Designing a nanobody against holo-[acyl-carrier-protein] synthase

The starting design is a nanobody that sits across the strands and neighbouring helices of its target, holo-[acyl-carrier-protein] synthase from the Terrabacteria group. The structures described here are computed, and every effect on binding comes from calculation rather than experiment.

Target sequence: MKGIGIDIIEIGRIKDAVNNYGEKFLRRVYSPTEIKYCTRQKAYRIPELAVRFAAKEAYSKAMGTGIKGFGRSNRGLEWQDIEIVNNQDGKPHLSFQGKILDNVQVSLSHSRDYAVASVYVES

Starting nanobody: QVKLEESGGGLVQAGGSLRLSCAASERSFKPYFAAWFRQAPGAEREFVAVIVWVVGIGYYADSVKGRFTISRDNAKVTVYLQMNNLKREDTAVYFCAVSLSRNASISEDDFDYWGQGTQVTVSS

A model of the two together, with the target as the first chain:
């Protein structure tokens, strides 16, 4: 079955989470590889973190399963099972539990204030 | 509270074009997403296109990709569907819908307000 999930998040919300919770937030949501990718010269690239957060939510929405929330829902996919991996050309791909999903396309975009992700899933 | 009103439907020959509009009743209304769905007689309502309101990026069902374009006018709080190269299979009632949630899928359950629909009929 084909599915699509779309998520938009304010970049400032991710910035606030990083500032308030630091590594606790980062390690709950992102893989070590994603954290390394989103870190340049000892600083976090907040927009890159935000689009990956949105992408994980978009994937869970496309699958119809949801993702475990920070207080509203303890059902759904684990954040750490979903990973955004960039190929050598910088194109993002989605990995689930360590496996690149060939039937999934992900698109990441951000503006000054918003991060948008879409996930398209083929059956 | 918020009302959505579709317009622009009608009869068109195959290969032709139509532009649908959907206007919100309140100019201060700001959804996260606006979408078009359609329903042919005897079929379930299906997703057509969705736009992310604040950035204007659109996403499409495979069946309409490359032929349809979703857009919006922020000042008029109006979403549009430009339909080109229409096919007989595009015949349906078209509904606009909006979501106040920051994420959405192709499920109609994710949309909070709906228009009444406008008929599009594509003749041979």
């Amino acid at each position: 079955m084909k599915g699509i999930g779309i998520d938009i998040i304010e970049i400032g919300r991710i910035k606030d989470a990083v500032n308030n919770y630091g590594e606790k937030f980062l390690r709950r949501v992102y893989s070590p590889t994603e954290i390394k990718y989103c870190t340049r010269q000892k600083a976090y690239r907040i927009p890159e973190l935000a689009v990956r957060f949105a992408a994980k939510e978009a994937y869970s929405k496309a699958m119809g399963t949801g993702i475990k929330g920070f207080g509203r829902s303890n059902r759904g996919l684990e954040w750490q099972d979903i990973e955004i991996v960039n190929n050598q050309d910088g194109k993002p791909h989605l990995s689930f539990q360590g496996k690149i999903l060939d039937n999934v396309q992900v698109s990441l975009s951000h503006s000054r204030d918003y991060a948008v992700a879409s996930v398209y899933v083929e059956s | 509270q918020v009302k959505l009103e579709e317009s622009g439907g009608g009869l068109v020959q195959a290969g032709g074009s139509l532009r649908l509009s959907c206007a919100a009743s309140e100019r201060s209304f700001k959804p996260y997403f606006a979408a078009w769905f359609r329903q042919a007689p005897g079929a379930e309502r299906e997703f057509v296109a969705v736009i992310v309101w604040v950035v204007g990026i659109g996403y499409y069902a495979d069946s309409v990709k490359g032929r349809f374009t979703i857009s919006r006018d922020n000042a008029k709080v109006t979403v549009y569907l430009q339909m080109n190269n229409l096919k007989r299979e595009d015949t349906a009632v078209y509904f606009c819908a909006v979501s106040l949630s920051r994420n959405a899928s192709i499920s109609e359950d994710d949309f909070d307000y709906w228009g009444q629909g406008t008929q599009v009929t594509v003749s041979s």

Residues are numbered sequentially along each chain, not by an antibody scheme. The binder's CDR3 loop runs alongside a target strand, with R102 and A104 making backbone hydrogen bonds to the target's I8 and I6. R102 also forms salt bridges with target D7 and E57, close to the like-charged R13. Further along the loop, N103 hydrogen-bonds to target D7, I106 rests on target I4, and S105 and D110 meet target K61.

The binder's Y32 and F33 in CDR1, and V52, V54 and Y59 in CDR2, cover a largely hydrophobic target surface that includes I6, I8, Y114 and V116. In its framework, D62 reaches target K2 and Y120. Each mutant below adds substitutions to the incumbent, the best design up to that point.

Can lysine stand in for arginine, as in R102K?

Result: The mutant is expected to be a weaker binder. R102 bridges the target's D7 and E57 and bonds to the backbone of I8, whereas K102 holds no steady contact. The binder's Y32 also leaves target I8, and new contacts around CDR2 do not compensate. Charge alone seems insufficient, perhaps because arginine's broad guanidinium group can engage both acids at once.

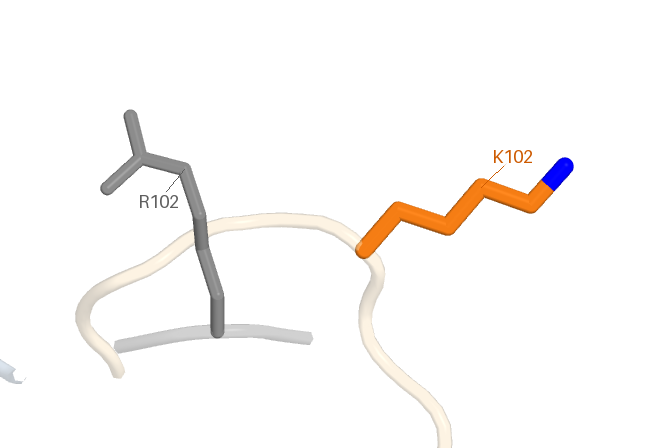
R102K, with the old binder laid onto the new pose and no target residue near enough to draw; close-ups show the old side chain in gray, the new one in orange and target residues in blue. Dashes in these pictures mark polar contacts in a single prediction; the description keeps to bonds found in a majority of the models.

What happens when R102D is combined with I106V?

Result: This is a predicted loss, and the complex cannot be modelled with confidence. Aspartate would bring a negative charge to the target's acidic D7 and E57, while valine shortens the side chain that lies against target I4. Repulsion is a plausible cause, but the two effects cannot be separated.

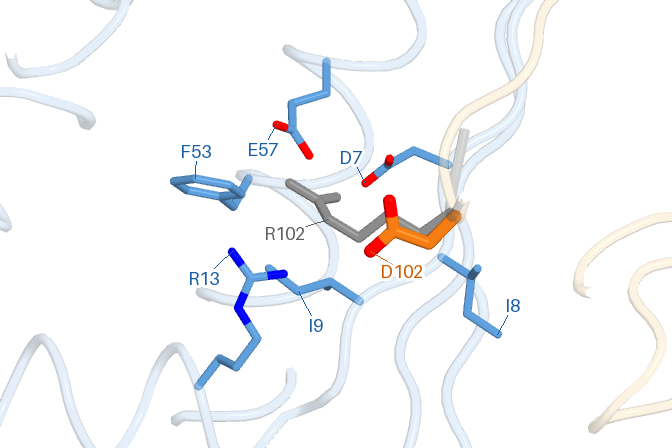
R102D, with target residues including D7, R13 and E57.

How does the binder respond to a pair of leucines, V52L and S105L?

Result: Weaker binding is predicted, with no reliable placement on the target. In the incumbent, V52 nestles against target I8 and V116, and S105 against target K61. Leucine adds bulk at both sites, so either might be crowded.

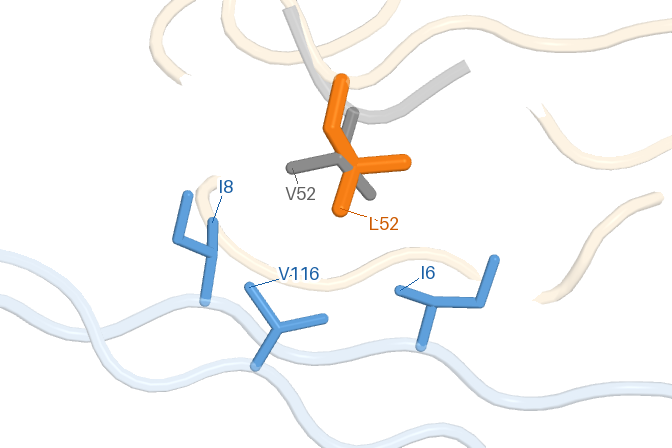
V52L, with target I6, I8 and V116.

Does an aromatic side chain, R102Y, suit the site beside the target's acids?

Result: The mutant is expected to bind more weakly, and its pose is uncertain. Tyrosine can donate a hydrogen bond but cannot replace the salt bridges to target D7 and E57. Taken with lysine and aspartate, this suggests that the site needs both the charge and the shape of arginine.

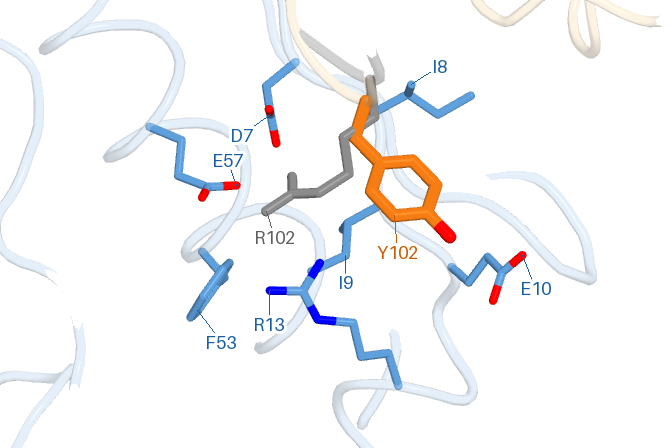
R102Y, with target residues including D7, I8, R13 and E57.

What comes of removing one ring and adding another, with Y32S and I106F?

Result: The pair brings a predicted loss. F106 keeps the contact with target I4 and extends to I6, but S32 gives up the tyrosine's hold on target I8. The binder's D62 also loses its hydrogen bond to target Y120. Uncovering I8 may cost more than the new ring gains, though neither substitution is tested alone.

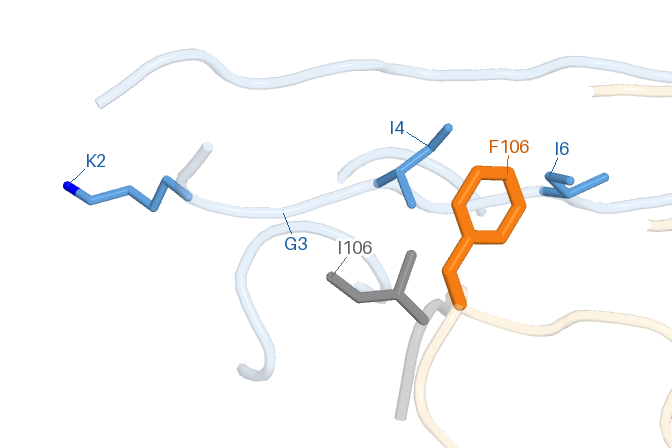
I106F, with target K2, G3, I4 and I6.

What if E108Q and D110G remove two negative charges from CDR3?

Result: Predicted binding is about the same, and the incumbent stays. Position 108 has no steady target contact before or after. G110 loses the salt bridge to target K61, while the binder's F33, V55 and Y59 pick up contacts. That bridge appears dispensable here, as exposed ion pairs often are.

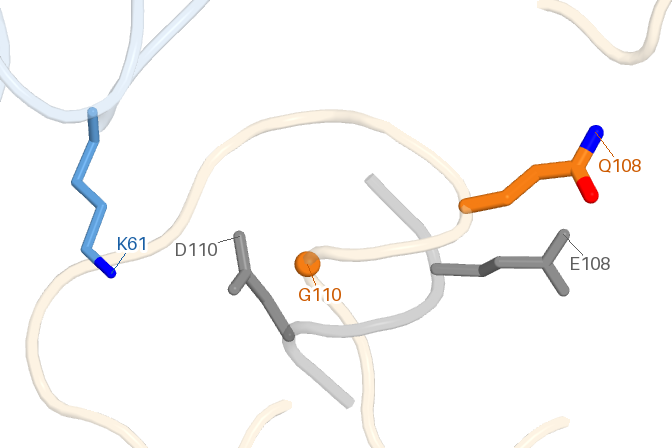
D110G and E108Q, with target K61.

How do I57V and I106Y fare together?

Result: The mutant is expected to be a much weaker binder, and no dependable pose emerges. The binder's I57 only grazes target S109, so shortening it looks mild. Tyrosine at 106 would put a large ring and a polar hydroxyl beside target I4. That makes it the likelier cause, although the pairing leaves the question open.

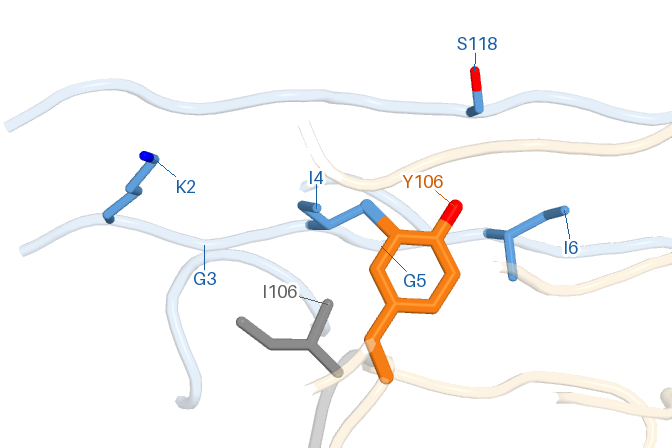
I106Y, with target residues including I4, I6 and S118.

What do the smaller side chains of F33V and A104G do?

Result: They give a predicted loss, and the binder shifts on the target. F33 covers target I6 and I8, but V33 only brushes I8. G104 loses alanine's backbone hydrogen bond to target I6, and R102 loses its salt bridge to target D7. The binder's F47 and V50 find new contacts, yet a smaller hydrophobic patch and a more flexible loop may both count against the mutant.

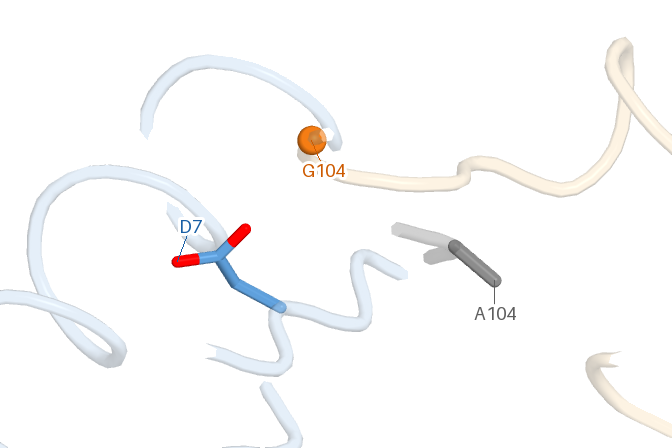
A104G near target D7, with the old binder laid onto the new pose.

What is the effect of Y32R together with D110N?

Result: A weaker binder is expected, with no trustworthy model of the complex. Arginine replaces the ring against the target's hydrophobic I8, and asparagine removes the charge that pairs with target K61. Since the earlier mutant tolerates losing that salt bridge, suspicion falls mainly on Y32R.

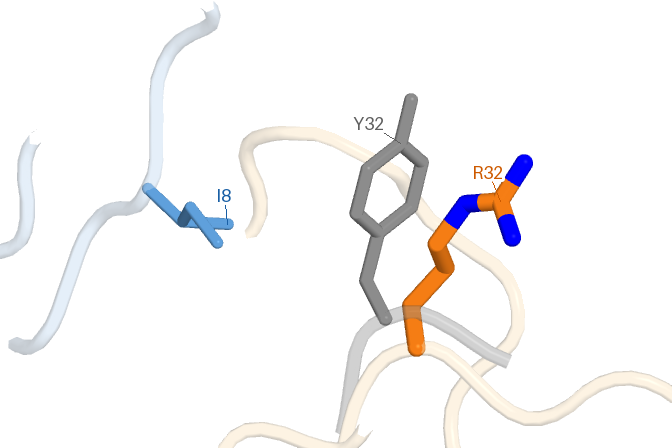
Y32R, with target I8.

What does a branched side chain, A104V, do in the middle of CDR3?

Result: The predicted gain is large, and this mutant becomes the incumbent. V104 keeps the backbone hydrogen bond to target I6, and R102 gains a further hydrogen bond to the backbone of target I8. Valine favors an extended conformation, so it may steady the loop against the target strand. This reading also fits the loss of the I6 bond in the mutant carrying flexible glycine.

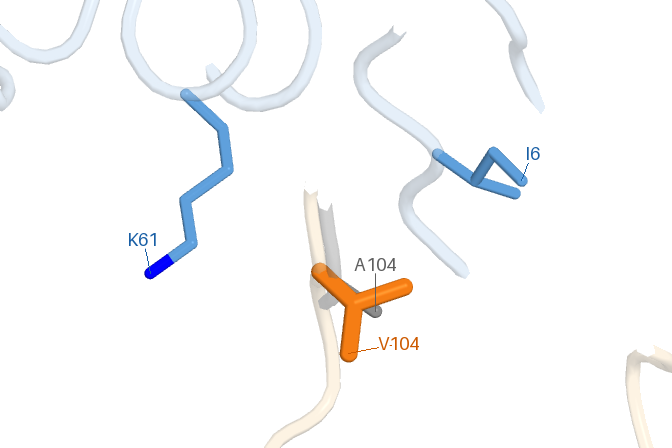
A104V, with target I6 and K61.

With V104 in place, how does S105D behave beside the target's K61?

Result: It is expected to make a weaker binder. Like serine, aspartate lies against target K61, but it forms no salt bridge, so nearby opposite charges are no guarantee of pairing. The contacts do not explain the loss, though the site may be too confined for a larger, charged group.

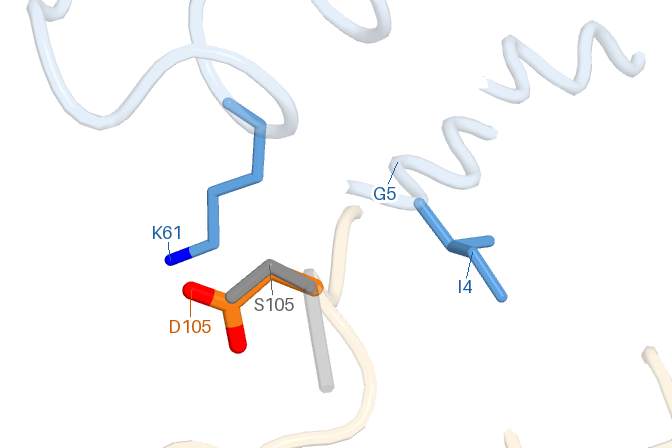
S105D, with target I4, G5 and K61.

What follows when Y32F and S105V each remove a hydroxyl?

Result: A large loss is predicted. F32 still meets target I8, V105 touches target A62 as well as K61, and I106 gains a backbone hydrogen bond to target I4. However, the binder's F33 loses contact with target I8. These changes hardly account for the size of the drop, but every mutant that enlarges S105 has a predicted loss.

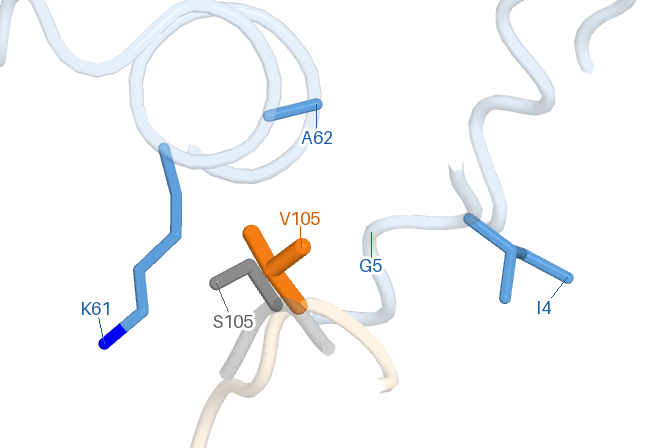
S105V, with target I4, G5, K61 and A62.

How does the interface take V54A with N103T?

Result: The mutant is expected to be a stronger binder and becomes the incumbent, keeping V104. T103 preserves the hydrogen bond to target D7 and adds contact with target K61. A54 still touches target Y114, now joined by the binder's V55, while D62 loses its bond to target Y120. Threonine may favor the extended loop, and alanine may let CDR2 settle, but the gain belongs to the pair.

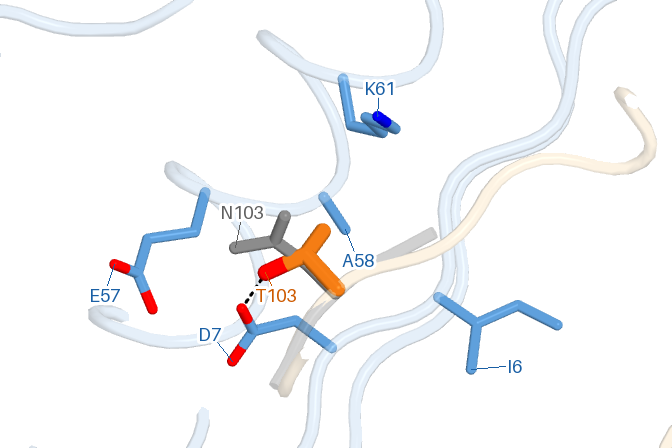
N103T, with target residues including D7, E57 and K61.

Does D109S, further along CDR3, make a difference?

Result: Predicted binding is essentially unchanged, so the substitution is not kept. Neither aspartate nor serine at this binder position has a steady contact with the target, which probably explains why the charge matters little.

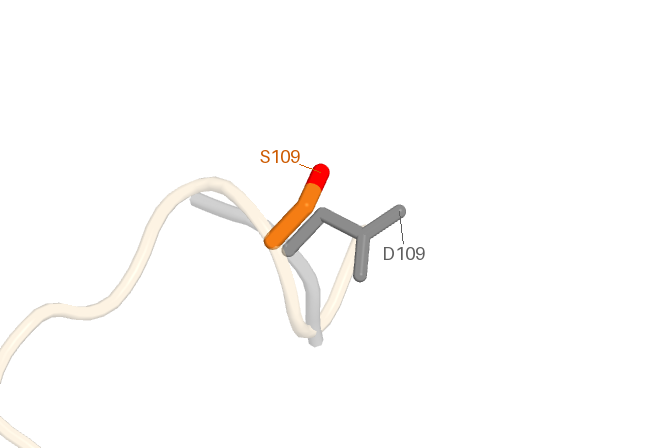
D109S, with no target residue near enough to draw.

What about a proline in the loop, E108P?

Result: The prediction stays level, and the incumbent remains. Proline restricts the backbone, but like the glutamate it replaces, it makes no lasting target contact. This part of the loop seems to accommodate it.

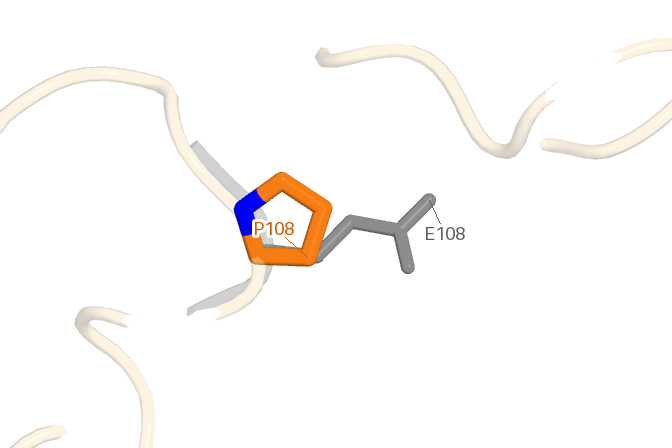
E108P, with no target residue near enough to draw.

The best design overall carries V54A, N103T and A104V. Its interface is modelled with confidence, and it is expected to be a much stronger binder than the starting design.

Final nanobody: QVKLEESGGGLVQAGGSLRLSCAASERSFKPYFAAWFRQAPGAEREFVAVIVWAVGIGYYADSVKGRFTISRDNAKVTVYLQMNNLKREDTAVYFCAVSLSRTVSISEDDFDYWGQGTQVTVSS

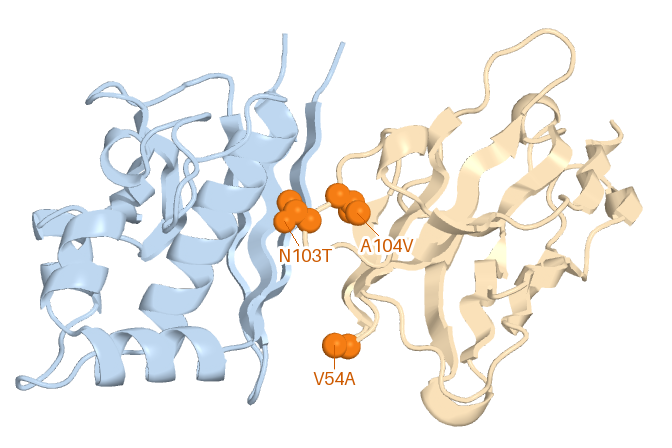
The whole final complex, with the target in pale blue, the binder in pale orange and the side chains that differ from the start as orange spheres.

For this target, the predictions favor a CDR3 that pairs backbone to backbone with the strand carrying I6 and I8. The binder's position 102 needs arginine to engage target D7 and E57, and valine at 104 gives the clearest predicted gain from a single substitution. Threonine at 103, bonded to target D7, is favored in combination with alanine at 54 against target Y114. Around this core, the predictions support keeping the binder's Y32, F33 and V52 over the target's hydrophobic strands and I106 against target I4, although that evidence comes from paired substitutions.

The predictions argue against replacing R102, even with lysine, against enlarging or charging S105, and against shrinking the CDR1 rings or trading Y32 for a charged residue. Binder positions 108 and 109 appear tolerant, as may 110, but the changes tried there offer no predicted gain.